# Reading a Two-Helix Interface on RNase P Component 2

The surface covered here is a helix lying beside a strand. The helix offers a tryptophan and an isoleucine among arginines, a lysine and a glutamine; the strand adds a second tryptophan, a leucine and smaller residues. Greasy patches therefore sit within a largely positive rim, with a few acidic residues in nearby loops. The surface belongs to archaeal RNase P component 2, a protein subunit of the enzyme that trims precursor tRNA; the sequence shown may be only one domain of it.

Target, RNase P component 2: MGVKEFRHRYIVFEIDAPRAIERWELIKEFQRRASQMGLDQSDEIRPWLTAFQTNRGILRCSHCDKDKAIELLTSISEVGDDRVKISISTITTSGTIRKAKESL

The binder is a 76-residue minibinder that meets this surface with its first two helices and the loop between them.

Starting binder: SMYLNIIYNLIDMAAEGEEEAVNSAAKAFKDLVAKDKEEAKEVFKEAIKEIDRRIGENPKLFRKMKKKLIKIAKSL

Here is the predicted structure of the unmutated complex.
């Protein structure tokens, strides 16, 4: 019946920033960094922003790439054309999106 | 293309009911139009094709997103 979802991990993260960060500028930085790290080779392994509310979000990644996805998140220190300084930290990881959403 | 992937991500979020994804897609496309009009034409074509293919997943938000993208594309 169902699709196997245990091959993904959902990383809940939080952004500390001096202004609100828009989804599209964050996705842009995720895509840039993922490319630098070789994490963009297929849609199934590419880190993917699945939720974002105010200063918290959920990044989906392959279960094999969890540690690299955490490295991606914590390595981003600037976003936007104005290169505003930010800090991203991880809160928790989960094998299901439903569990991850409980931490938003 | 980076912008196409950004917009595909936002289409997925709109399909799931994330209303703010509509405005984010418009802002991303506006940024692209300002930076590279030839890439903007290509991204626009692919984004509209994807929205139309998936319209039934969230007709309200996809129609809203399509309208915003078309309005911006008139400057191309």
């Amino acid at each position: 019946m169902g699709v196997k979802e245990f091959r993904h991990r959902y990383i809940v993260f939080e952004i500390d920033a001096p202004r609100a960060i828009e989804r599209w500028e964050l996705i842009k930085e995720f895509q840039r960094r993922a490319s630098q790290m070789g994490l963009d080779q297929s849609d199934e392994i590419r880190p993917w922003l699945t939720a974002f509310q105010t200063n918290r979000g959920i990044l989906r990644c392959s279960h094999c790439d969890k540690d690299k996805a955490i490295e991606l998140l914590t390595s981003i220190s600037e976003v936007g054309d104005d290169r505003v300084k930010i800090s991203i930290s991880t809160i928790t990881t989960s094998g299901t999106i439903r569990k991850a959403k409980e931490s938003l | 293309s980076m912008y196409l992937n950004i917009i595909y991500n936002l289409i997925d979020m709109a399909a799931e009911g994330e209303e703010e994804a509509v405005n984010s897609a418009a802002k991303a496309f506006k940024d692209l139009v300002a930076k590279d009009k030839e890439e903007a034409k290509e991204v626009f074509k692919e984004a509209i094709k994807e929205i139309d293919r998936r319209i039934g997943e969230n007709p309200k938000l996809f129609r809203k997103m399509k309208k915003k993208l078309i309005k911006i594309a008139k400057s191309l």

All the structures and verdicts below come from computation; none has been measured in an experiment. Each step is compared with the template, meaning the best design so far.

## Helix 1 over the target helix, and the start of helix 2

The first step makes one mutation, I6V, in binder helix 1. Predicted affinity decreases, and the template stays as it is. Ile6 lies against target Trp24, Ile27 and Lys28; Val6 keeps Ile27 and Lys28 but loses Trp24. Nearby, binder Asn9 also gives up its hydrogen bond to the backbone of target Leu49. The shorter side chain probably fills the space beside Trp24 less well.

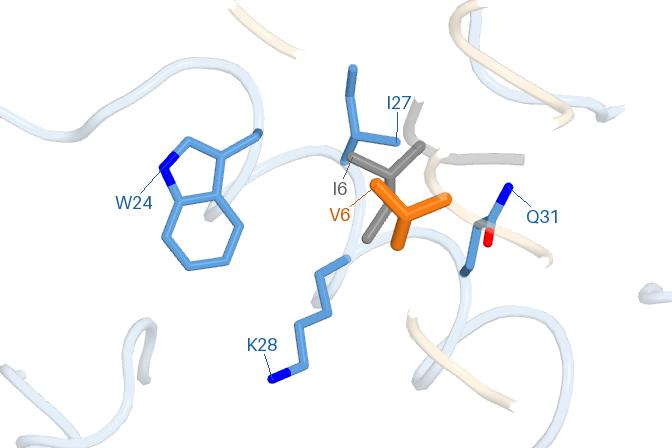
Close-up of I6V, with target residues Trp24, Ile27, Lys28 and Gln31. Here and below, any dashes link polar atoms that lie close in one sampled model; the text goes by what most predictions agree on, which may be fewer bonds.

The next step pairs E20D with K27I, both in binder helix 2. Together they are predicted to be very helpful, and the pair enters the template. Glu20 hardly meets target Arg23, whereas Asp20 forms a salt bridge with it. Lys27 has a salt bridge with target Glu22 and lies on Trp24; Ile27 keeps only the tryptophan. The new charge pair at Arg23 may account for much of the gain, but the two mutations are not separated here.

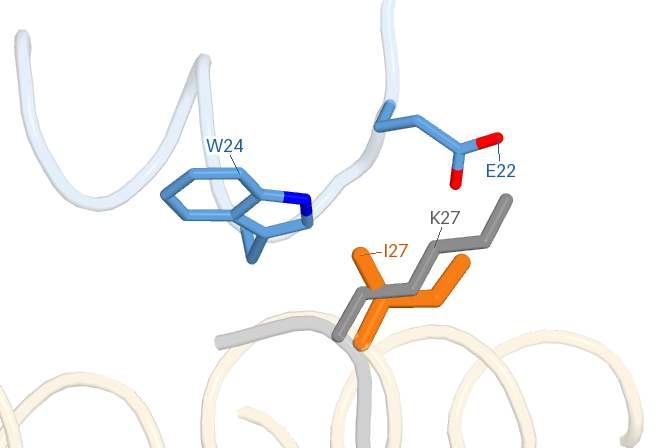
Close-up of K27I, with target residues Glu22 and Trp24.

## The middle of helix 1 and the far end of helix 2

Three mutations in helix 1 come next: Y3H, N5H and N9L. Predicted affinity decreases sharply, so the template is kept. In the template, Tyr3 has only slight contact with target Trp24 and Lys28, and Asn5 uses its backbone to hydrogen-bond Gln31. Asn9 does more, touching Ile27, Trp48 and Leu49 and hydrogen-bonding the backbone of Leu49. The variant's placement on the target is too uncertain to read new contacts. Leucine cannot replace the hydrogen bond of the Asn9 side chain, which may be part of the trouble, though the share of each mutation is unknown.

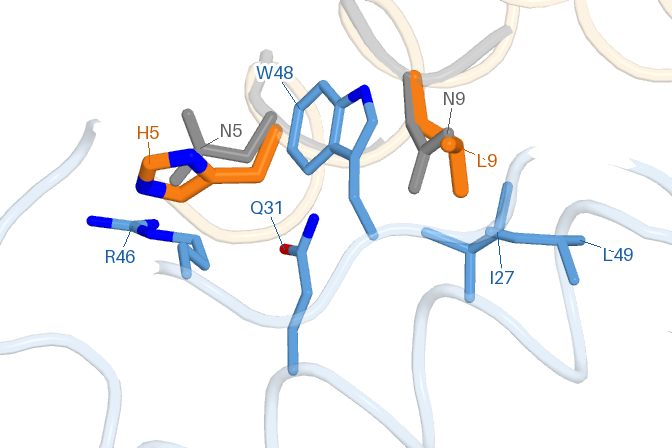
Close-up of N9L and N5H, the variant laid onto the earlier pose, with target residues including Ile27, Gln31, Trp48 and Leu49.

Another triple combines N9D and L10R in helix 1 with A21L in helix 2. This set, too, is predicted to be very harmful and is set aside. Leu10 rests on target Arg23 and Ile27, while Ala21 only grazes Arg23. Again the model gives no trustworthy pose for the variant. L10R brings a positive charge to a place beside Arg23, a plausible source of repulsion, but the step cannot single it out.

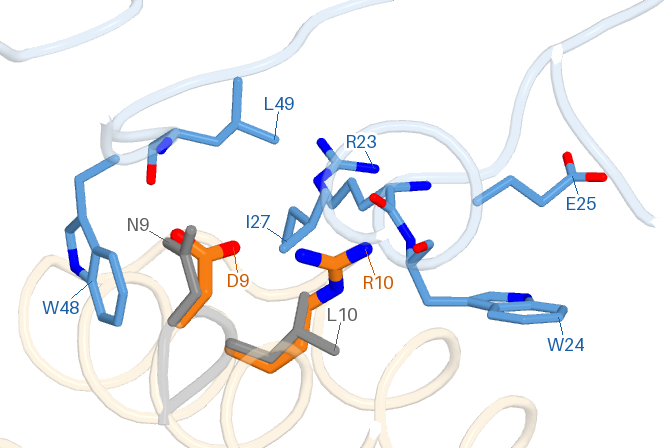
Close-up of N9D and L10R, the variant laid onto the earlier pose, with target residues including Arg23, Ile27, Trp48 and Leu49.

K35F, near the far end of the binder's contacting stretch of helix 2, is tried alone. The outcome is a large predicted loss, and Lys35 remains in the template. Lys35 has a salt bridge with target Asp81, although it also sits near the like charge of Lys28. The variant's pose is unreliable, so its contacts stay unknown. Phenylalanine has no charge to offer Asp81, which fits the loss.

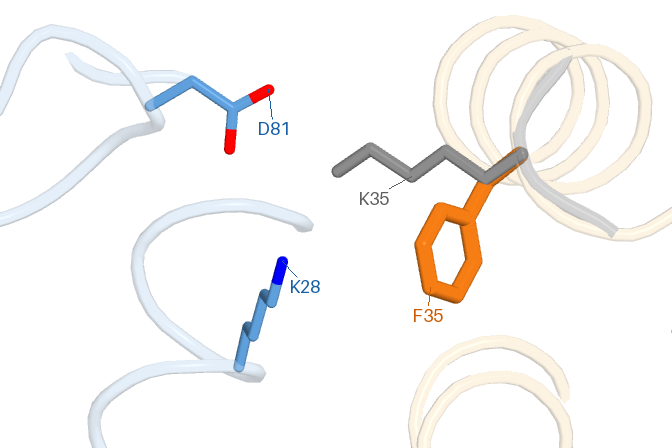
Close-up of K35F, the variant laid onto the earlier pose, with target residues Lys28 and Asp81.

## The end of helix 1 and the loop

M13N changes one residue near the end of helix 1. It is predicted to be helpful, and Asn13 joins the template. Met13 lies against target Arg23, Leu49, Thr50 and Ala51. Asn13 gives up much of that greasy contact but hydrogen-bonds both Arg23 and the backbone of Leu49. A polar side chain likely suits this charged, backbone-lined spot better than methionine.

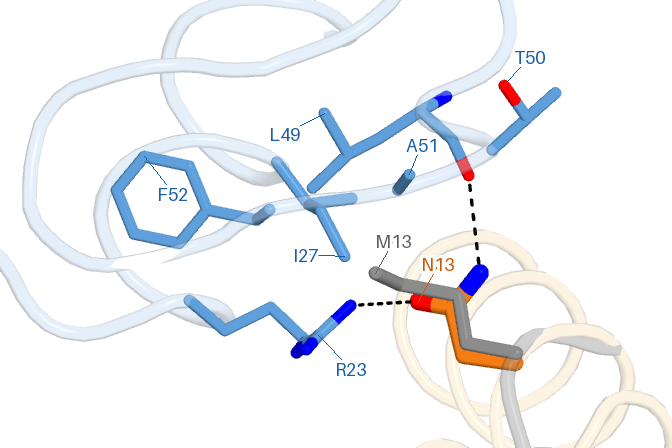
Close-up of M13N, with target residues including Arg23, Leu49, Thr50 and Ala51.

The following step joins N9F in helix 1 to E18Y in the loop. Predicted affinity falls steeply, and neither mutation is carried forward. Phe9 still covers target Ile27, Trp48 and Leu49, but the hydrogen bond to the Leu49 backbone is gone. Glu18 has a salt bridge with Arg23 and a hydrogen bond to the backbone of Phe52; Tyr18 has neither, touching Thr50 and Ala51 instead. The pair appears to trade polar bonds for greasy contact at a cost, without showing which site matters more.

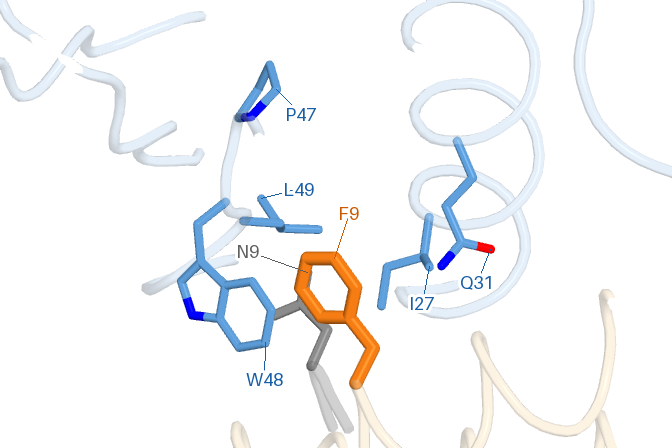
Close-up of N9F, with target residues including Ile27, Gln31, Trp48 and Leu49.

M2L, E18Q and I27K are then made together, in helix 1, the loop and helix 2. The set is predicted to be helpful and becomes part of the template. Leu2 keeps the contact of Met2 with target Lys28 and adds Gln31. Gln18 exchanges the salt bridge with Arg23 for a hydrogen bond, and now hydrogen-bonds the backbone of Thr50 rather than that of Phe52. Lys27 regains its salt bridge with Glu22 while staying on Trp24. Several contacts change at once, so the gain belongs to the set.

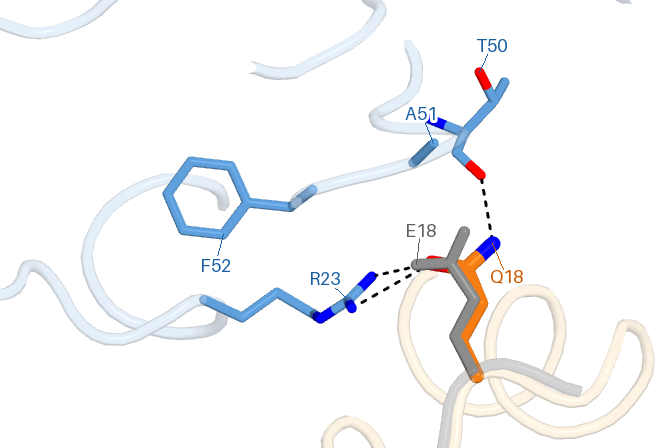
Close-up of E18Q, with target residues Arg23, Thr50, Ala51 and Phe52.

## Helix 2 across Trp24

A28E puts a larger, acidic side chain in the middle of helix 2. It is predicted to be very harmful, so Ala28 stays. Ala28 lies flat on target Trp24. Glu28 keeps that contact and even gains a salt bridge with Lys28, yet binder Leu2 and Tyr3 lose their contacts with Lys28, and Ile6 loses Trp24. The added bulk may disturb the fit of helix 1, outweighing the new charge pair.

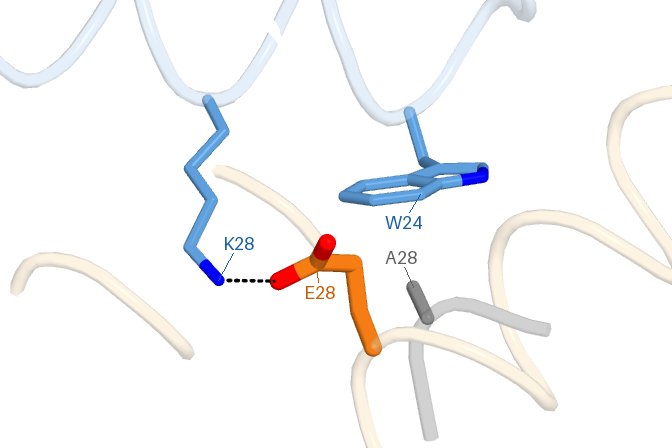
Close-up of A28E, with target residues Trp24 and Lys28.

D20E and S24Y, also in helix 2, form the next step. Predicted affinity decreases by a wide margin, and the template does not change. Asp20 has a salt bridge with target Arg23; Glu20, though equally charged, holds no steady contact. Ser24 hydrogen-bonds the backbone of Trp24, a bond that Tyr24 loses as it leans on Arg23. Losing both polar links is a likely reason, with the blame undivided.

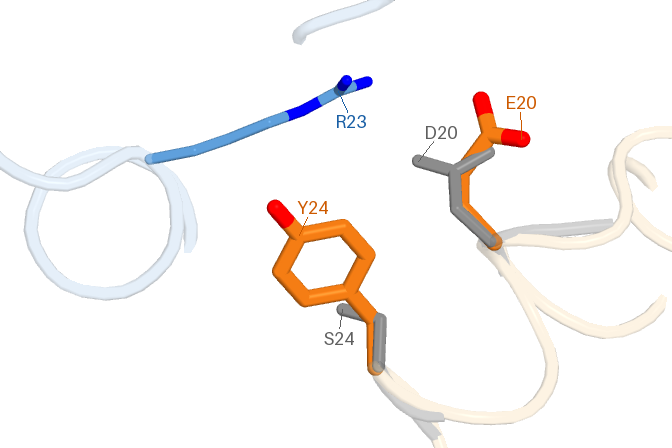
Close-up of S24Y and D20E, the old binder laid onto the new pose, with target residue Arg23.

Y8W in helix 1 is combined with S24F and K27N in helix 2. The trio is predicted to be harmful, and the template is retained. Trp8 stays on target Trp48, just as Tyr8 does. Phe24 spreads over Glu22, Arg23 and Trp24 but drops the hydrogen bond to the Trp24 backbone, and Asn27 replaces the salt bridge with Glu22 by a hydrogen bond. Weaker polar pairing could explain the drop, though no single mutation can be held responsible.

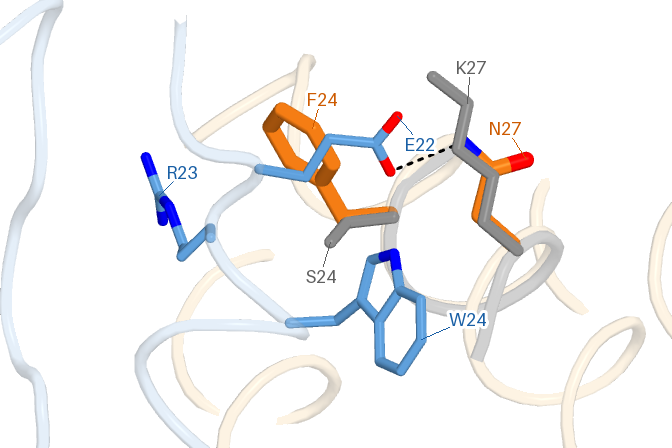
Close-up of S24F and K27N, with target residues Glu22, Arg23 and Trp24.

## Asn9 and the residues around it

N9D is now tested by itself. It is predicted to be very harmful, and Asn9 is kept. Asp9 finds new partners on the target, a hydrogen bond with Gln31 and a salt bridge with Arg46, and still touches Ile27. It loses Trp48, Leu49 and the hydrogen bond to the Leu49 backbone. The new charge pair apparently does not make up for what the neutral amide provides.

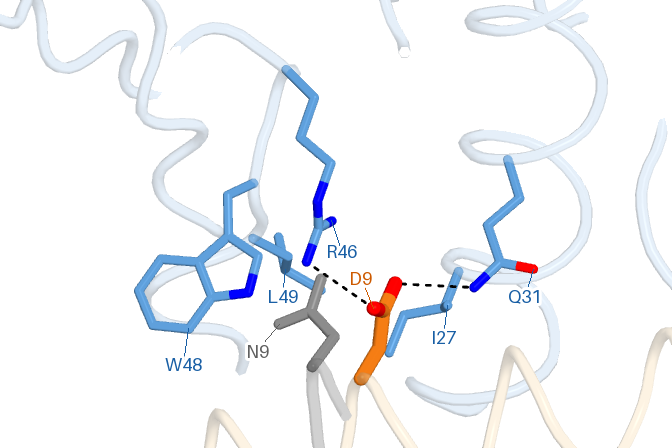
Close-up of N9D, with target residues Ile27, Gln31, Arg46, Trp48 and Leu49.

Y8W returns in a step with A21V and K35F. Predicted affinity decreases, and the template holds. Trp8 again covers target Trp48, and Val21 gains contact with Arg23. Phe35, however, has no steady partner, so the salt bridge between Lys35 and Asp81 is gone. That loss is the clearest candidate, but the three mutations are tested only as a group.

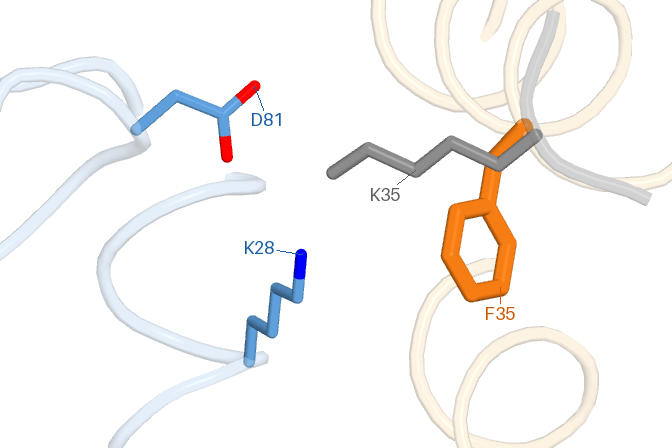
Close-up of K35F, with target residues Lys28 and Asp81.

K27Y is a single mutation in helix 2. It is predicted to be harmless, with affinity about level, and the template keeps Lys27. Tyr27 loses the salt bridge with target Glu22 but still rests on both Glu22 and Trp24. Aromatic contact with the tryptophan may offset the missing charge pair.

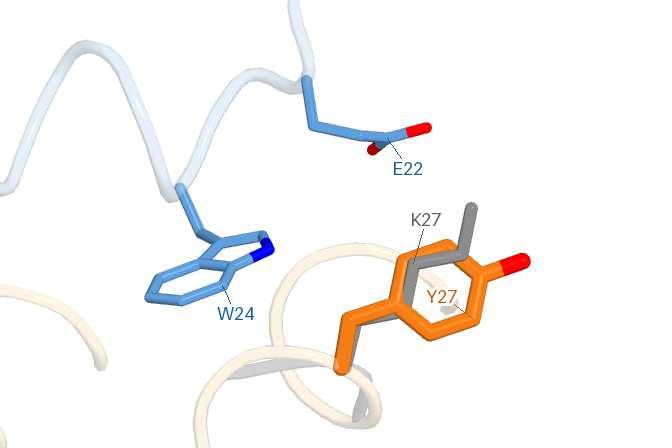
Close-up of K27Y, with target residues Glu22 and Trp24.

L2S, N9L and A28T are made together across the two helices. The prediction is a large loss of affinity, and all three are dropped. Leu2 touches target Lys28 and Gln31, Asn9 holds the Leu49 backbone, and Ala28 lies on Trp24. The variant has no dependable pose, so what replaces these contacts is unknown. Leucine at position 9 again lacks the amide, a probable contributor among three.

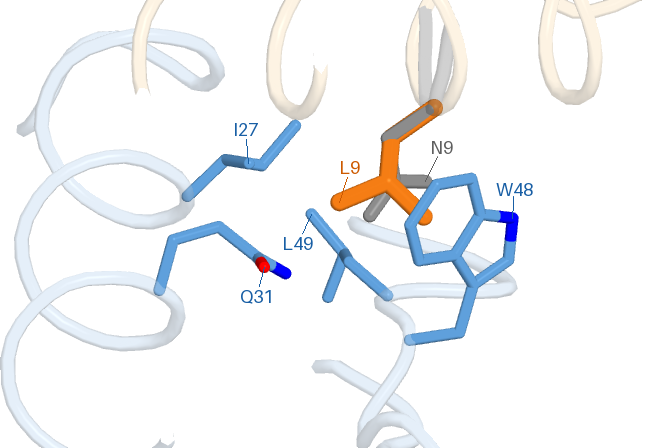
Close-up of N9L, the variant laid onto the earlier pose, with target residues Ile27, Gln31, Trp48 and Leu49.

K27M and D31E, both in helix 2, come as a pair. They are predicted to be harmless, and the template is left alone. Met27 stays on target Glu22 and Trp24 without the salt bridge. Glu31 behaves like Asp31, lying on Trp24 with its negative charge near that of Asp81. Most of the contact survives, in keeping with the level result.

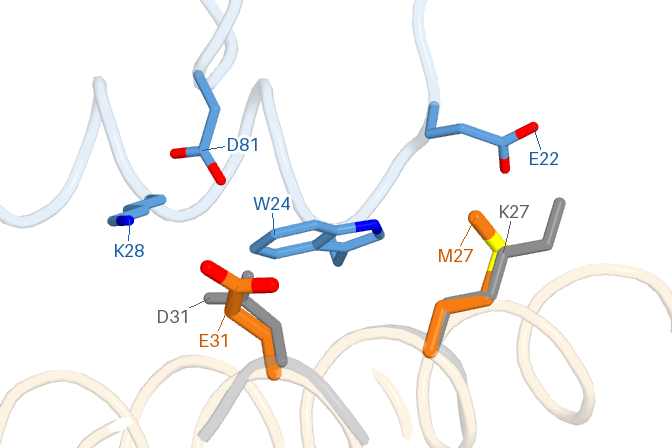
Close-up of D31E and K27M, with target residues Glu22, Trp24, Lys28 and Asp81.

Y8K replaces an aromatic residue of helix 1 with a charged one. Predicted affinity barely moves, and Tyr8 stays. Lys8 still lies against target Trp48, perhaps through the greasy part of its long chain.

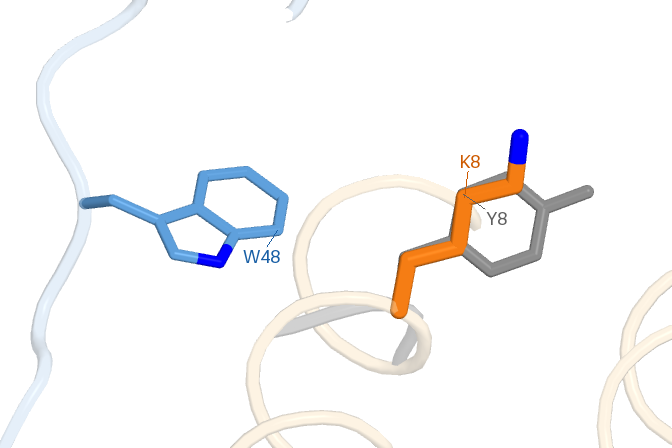
Close-up of Y8K, with target residue Trp48.

## The whole interface

The best design is the template left by the M2L, E18Q and I27K step. It differs from the starting binder by M2L, M13N, E18Q and E20D, with Lys27 back in its original place. Its predicted affinity is far higher than the start's, and its modelled pose is confident.

Final binder: SLYLNIIYNLIDNAAEGQEDAVNSAAKAFKDLVAKDKEEAKEVFKEAIKEIDRRIGENPKLFRKMKKKLIKIAKSL

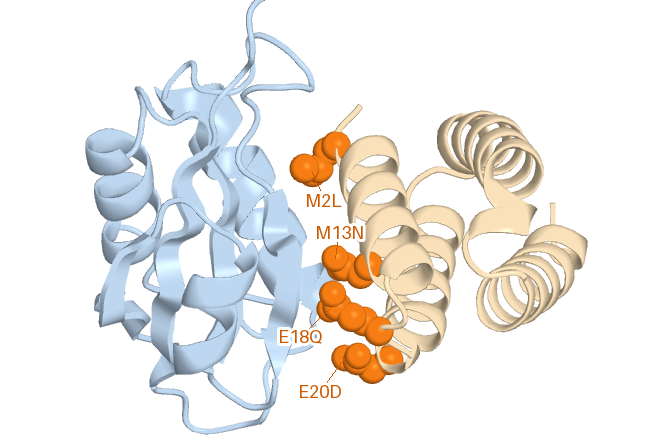
The whole final complex, target pale blue and binder pale orange, with the side chains that differ from the start as orange spheres.

## What this target wants from a binder

The predictions favor a neutral amide at position 9, facing target Ile27, Trp48 and the Leu49 backbone. Aspartate fails there alone, and leucine and phenylalanine appear only in losing sets. Around target Arg23, they favor asparagine at 13 and, less certainly because it was never tested alone, aspartate at 20. Glutamine at 18 also belongs to a winning set.

Against target Trp24, the full length of Ile6 and the smallness of Ala28 are favored. Ser24 looks worth keeping for its backbone hydrogen bond, since both bulky aromatics tried there sit in losing sets. Lys35 suits Asp81, and phenylalanine loses in both of its trials. Positions 8 and 27 are more forgiving: lysine does as well as tyrosine at 8, and tyrosine as well as lysine at 27, so long as the side chain still covers the nearby tryptophan.

What to avoid, on these predictions, is trading a well-placed polar bond for greasy bulk, or assuming that a new salt bridge will repay the contacts it displaces.